The binder covers a largely hydrophobic patch on a metal-sulfur cluster biosynthetic enzyme, where a short strand and neighboring loops meet helical segments.

Target: MVTKEDVMEVLKKCYDPEIPINIVDLRLVYDVDVEGDQANIKMTLTTPGCPMAAMILDNIKQKVESIDGIKKAEIELVWDPPWTPDRISKNAKND

Starting minibinder: PNIEAARTEEEMKQMQREVSAYHVQRFLAARARGDRRAARATIRGFERDSRRLLRLADERVGDPELHRFLQVRLDMAIAVLRIFYARQ

Folding the sequences together gives this model.
């Protein structure tokens, strides 16, 4: 059974289009849930209005769907709460 | 990156991406080898290139919306590097 941690490891290989650091280290991933063979990912990007957003999300979806045991990845791109670099610091406190 | 080569709005946007990628990659390499002095120097160089690109955008294009577009992206990348630097 695919776990949340299995999905997070794949997400560490996915990068923000404006700041080429992985989306997990940037704290862009707000939530990951795995329901059977479907991964549900709630995330944001560093910069609203990036023209590359759709392509980046499609690449992330494809990587997650390549996990053995995952048939479908759903990505919910959200802008609320807005991401700021401070989320990197704050989340380190909660670790 | 040759910042002086950028002339048009689209070239300025492309240069912003190149400047950010260049400095982020150099920062990460310095961090990986534990070289805090090089990492700090990379952030200072990034700040310097950021100011230079914004001045050129104002001089050659003169569009306040372009200035804001570039500034938000440059400032955000620099802030991220400063946070990673402080935690090393």

All structures, gains, losses and ties here are computed, not measured.

At the start, V24 on binder helix 1 rests against target P20 and I21. Helix 3 supplies the rest, running from binder M76 and A77 at target I19, through binder V80, I83 and F84 around target I88, to binder R87 at target A92. Each variant is compared with the baseline, the best binder so far.

V80E is predicted to be strongly unfavorable for binding. The valine sits among target I19, L26, P85 and I88, and the variant cannot be placed reliably on the target. Burying a carboxylate among these nonpolar groups is probably too costly.

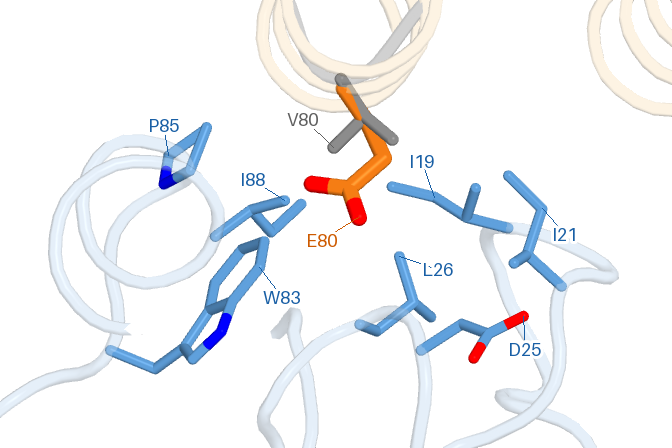
V80E laid onto the earlier pose, with the old side chain gray, the new one orange, and target residues including I19, L26, P85 and I88 blue. Dashes in these pictures mark polar contacts in a single prediction; only those that persist from model to model count as bonds in the text.

The modelled interaction of the F84P and R87L variant loses much of the baseline's strength. Binder F84 normally covers target I21, D25 and I88, with R87 reaching target A92, but now no dependable pose emerges. Proline removes the aromatic ring and may distort helix 3, although the two swaps cannot be separated.

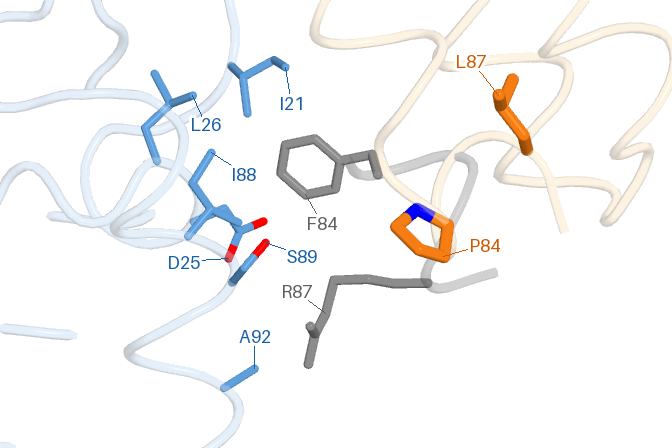
F84P and R87L laid onto the earlier pose, near target I21, D25, I88 and A92.

The binder with S20T is predicted to outbind the baseline, and replaces it. Serine on helix 1 grazes target E18, while threonine also brushes target P20. Its extra methyl may improve the fit at the rim, but such light contacts explain little.

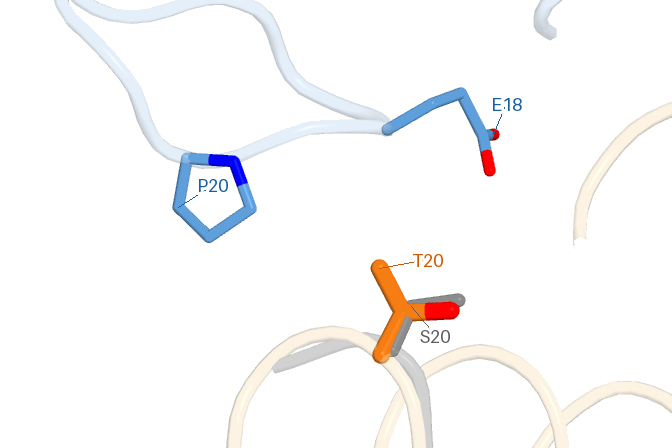
S20T beside target E18 and P20.

In the computed complex, R73Y with F84I is a sharply affinity-reducing change. Binder R73 on helix 3 only skims the target, whereas tyrosine lies against target E18 and hydrogen-bonds to its backbone. Isoleucine at 84 keeps target I21 but gives up D25 and I88. Binder A77 also loses target I19, and binder V80 loses target L26. The lost packing plausibly outweighs the new bond.

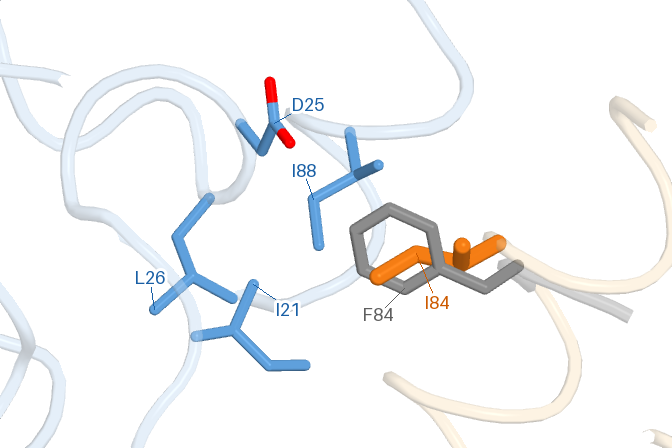
F84I with target I21, D25, L26 and I88.

My read on L28W is probably no real difference in predicted affinity. Leucine on helix 1 scarcely reaches target P20 and I21. Tryptophan settles against I21 while binder V80 loses target L26, perhaps an even trade. Leucine stays.

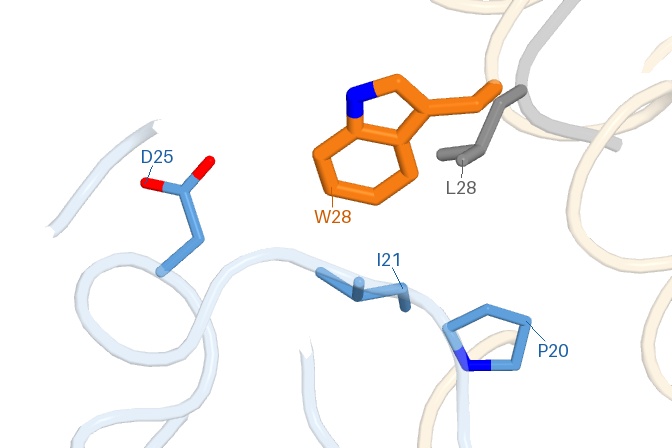
L28W near target P20, I21 and D25.

It would seem that R73E with L81R leaves computed affinity far lower. Binder R73 lies loosely by target E18, T47 and P48, and binder L81 by target I21. The variant has no trustworthy pose. Glutamate might repel target E18, and arginine might bring charge too close to the hydrophobic patch.

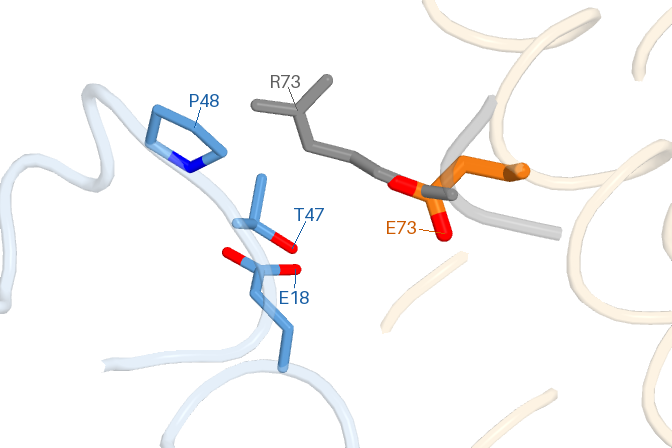
R73E laid onto the earlier pose, by target E18, T47 and P48.

A77I with I83L is predicted to be unfavorable for binding. Binder position 77 still meets target I19, and leucine at 83 keeps target P85 and I88 but drops S89. Binder V80 loses target L26, although binder R73 gains packing and a salt bridge with target E18. The altered side-chain shapes may seat helix 3 less well.

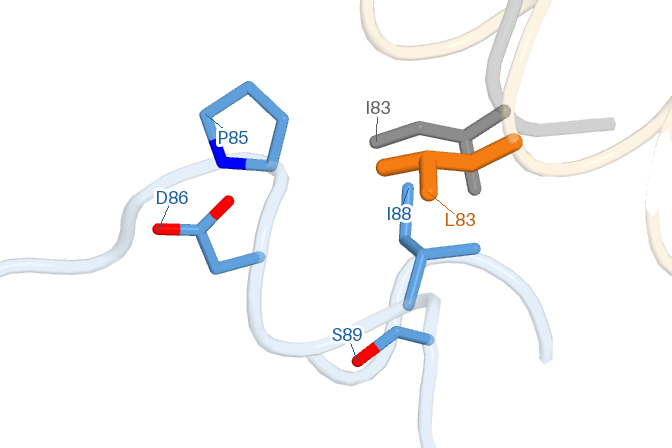
I83L with target P85, I88 and S89.

The modelled interaction of the L28F and F84Y variant weakens greatly against the baseline. Phenylalanine at 28 gains packing on target I21, and binder R73 pairs with target E18. Tyrosine at 84 keeps target I88 and hydrogen-bonds to the backbone of target D25, but stops packing against I21 and D25. Since position 28 tolerates tryptophan, I suspect the added hydroxyl, though it is not tested alone.

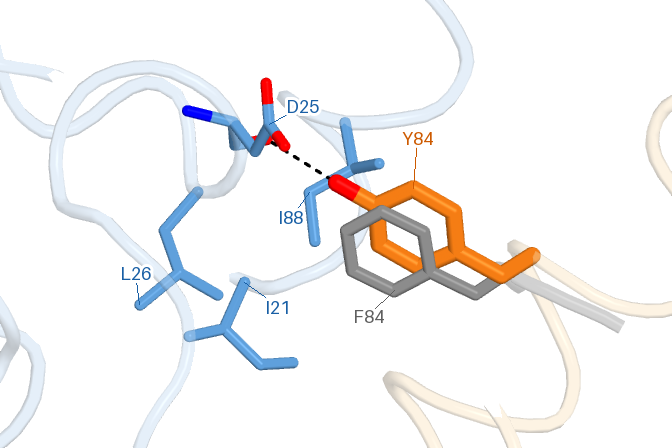
F84Y with target I21, D25 and I88.

The binder with R87E is expected to match the baseline. In the baseline, this arginine near the end of helix 3 touches target A92 and forms a salt bridge with target D95. Glutamate rests on target S89 instead, so the bridge appears dispensable. The swap is not kept.

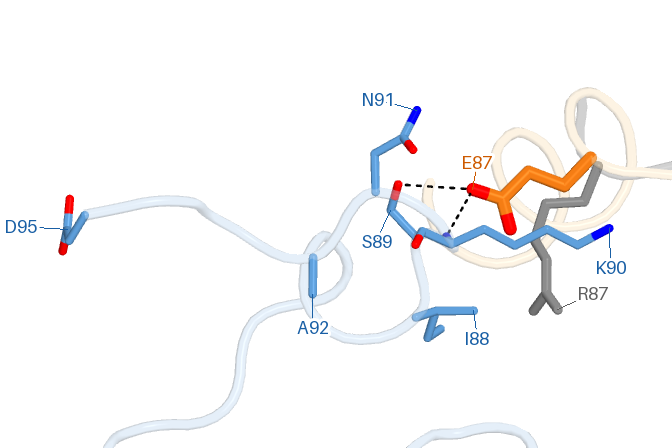
R87E near target S89, A92 and D95.

E9P with A79Q computes as an affinity-neutral change. Binder position 9 has no lasting target contact either way, and glutamine at 79 leans on target P85 as alanine does. The longer polar chain seems to fit without adding anything, and neither swap carries forward.

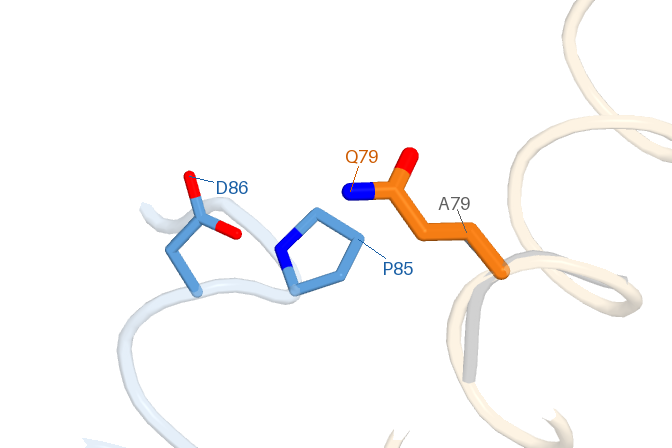
A79Q beside target P85 and D86.

My read on V24E is probably a large loss in predicted affinity. Valine fits against target P20 and I21, while the variant finds no convincing placement. Neither target side chain can compensate a charge stripped of its water, which is the likely cause.

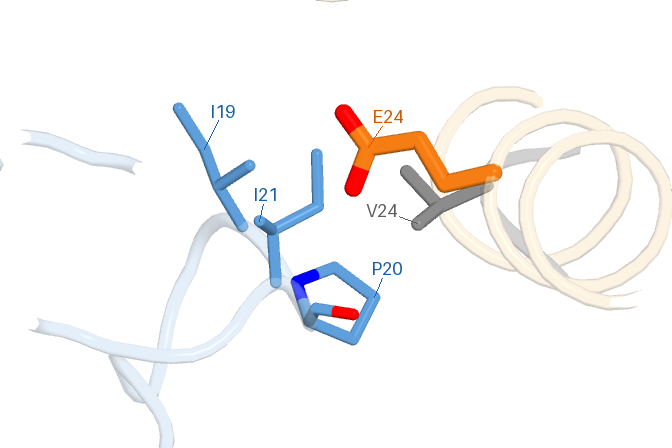
V24E laid onto the earlier pose, facing target I19, P20 and I21.

R87F seems to leave modelled affinity about where it was. The ring trades target A92 and the D95 salt bridge for target S89, and binder R73 pairs with target E18. Positive, negative and aromatic side chains thus fare alike at this edge, and arginine stays.

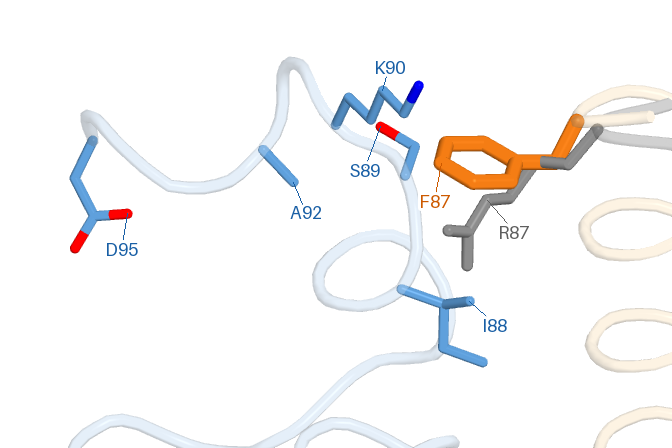
R87F near target S89, A92 and D95.

L28M with M76K is predicted to be favorable for binding, and both swaps join S20T in the baseline. Methionine at 28 makes fuller contact with target I21 than leucine does. Lysine at 76 retains target I19, T46, W83 and P85 and adds a hydrogen bond to the T46 backbone. Its hydrocarbon stem can pack like methionine while its tip reaches a polar partner. Either swap, or both, could supply the gain.

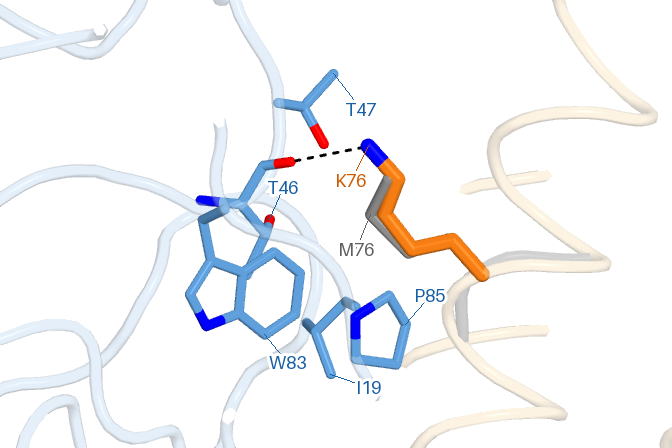
M76K among target I19, T46, W83 and P85.

The computed interaction of the K76R and L81P variant falls far below the new baseline. Arginine keeps target I19 and the T46 backbone bond and adds a bond to target T47, but no longer packs against T46, W83 or P85. Proline loses the faint contact of L81 with target I21, and binder V80 shifts from target P85 toward I19 and I21. A proline-distorted helix, a poorly fitting arginine or both could be responsible.

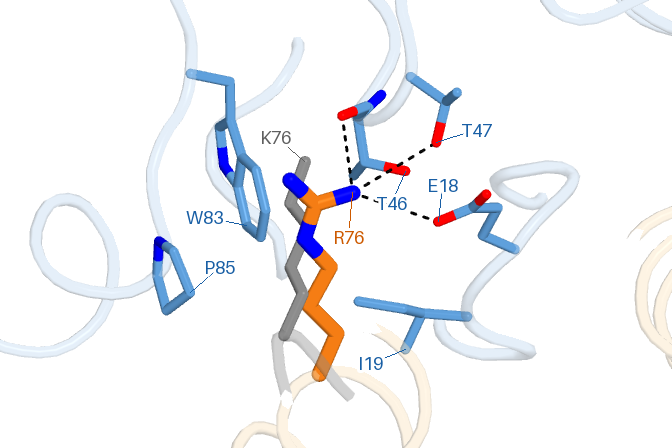
K76R with target I19, T46, T47 and W83.

The binder with V24L and I83G is predicted to underperform the baseline by a wide margin. Leucine adds target I19 to P20 and I21, but glycine gives up packing on target P85, I88 and S89. Binder M28 loses target I21, while binder V80 gains target W83. Glycine leaves a gap and tends to loosen helices, though crowding by leucine may also contribute.

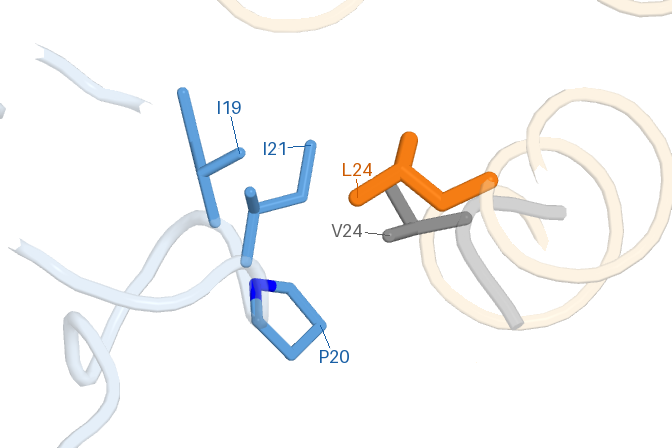
V24L facing target I19, P20 and I21.

E9R with F69Y is an affinity-neutral change in the model. Neither binder position, on helix 1 and helix 3 respectively, engages the target steadily before or after, which fits the tie. The baseline stands.

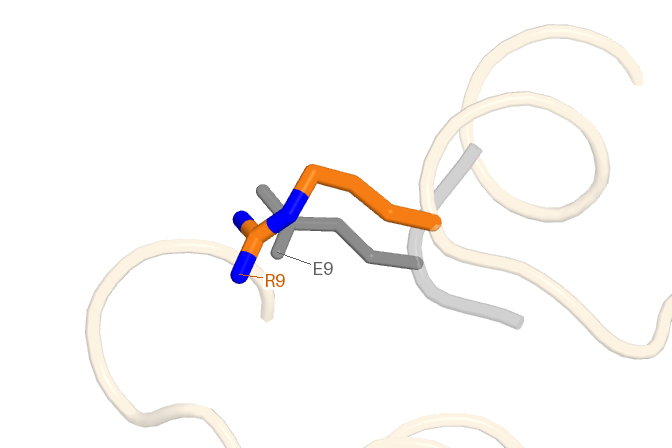
E9R, with no target residue close enough to draw.

My read on K76L is probably no real difference in predicted affinity, so lysine stays. Leucine covers the same target I19, T46, W83 and P85 without the backbone hydrogen bond. Binder V80 trades target L26 for I19, and binder A79 loses target P85. The tie suggests that filling this site matters more than the bond, and cautions against crediting lysine alone for the earlier gain.

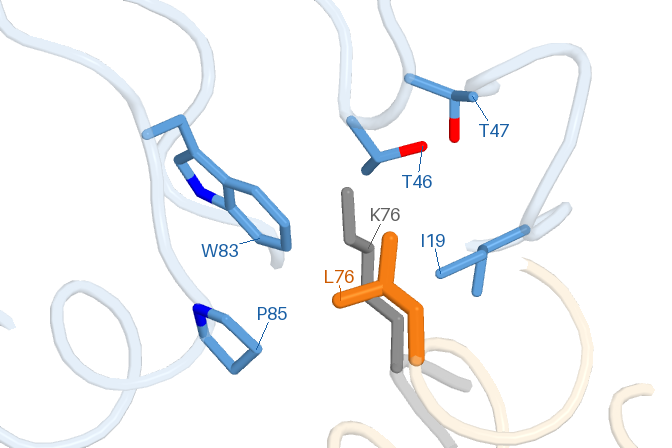
K76L among target I19, T46, W83 and P85.

The best design carries S20T, L28M and M76K. It is predicted to bind far better than the start, with a confidently modelled interface.

Final minibinder: PNIEAARTEEEMKQMQREVTAYHVQRFMAARARGDRRAARATIRGFERDSRRLLRLADERVGDPELHRFLQVRLDKAIAVLRIFYARQ

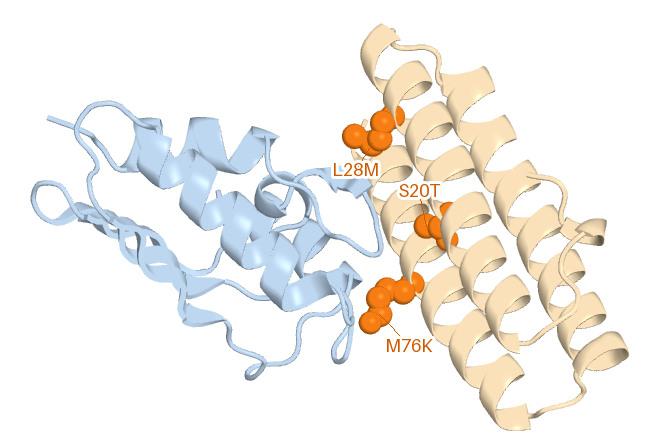
The final complex, with the target pale blue, the binder pale orange and the side chains that differ from the start as orange spheres.

The predictions favor a hydrophobic binder face, with V24 against target P20 and I21, V80 against target L26, P85 and I88, and I83 and F84 closing around target I88. Binder position 76 suits a side chain with enough hydrocarbon to cover target I19, W83 and P85, with lysine and leucine serving about equally. Threonine is favored over serine at binder position 20. Methionine at 28, alanine at 77, isoleucine at 83 and phenylalanine at 84 are also preferred, though that evidence comes from paired swaps. Binder positions 9, 69, 79 and 87 tolerate the changes tried. The predictions argue against glutamate at 24 or 80 and, less directly, against proline or glycine in the contacting stretch of helix 3, or giving up hydrophobic packing for a new hydrogen bond or salt bridge.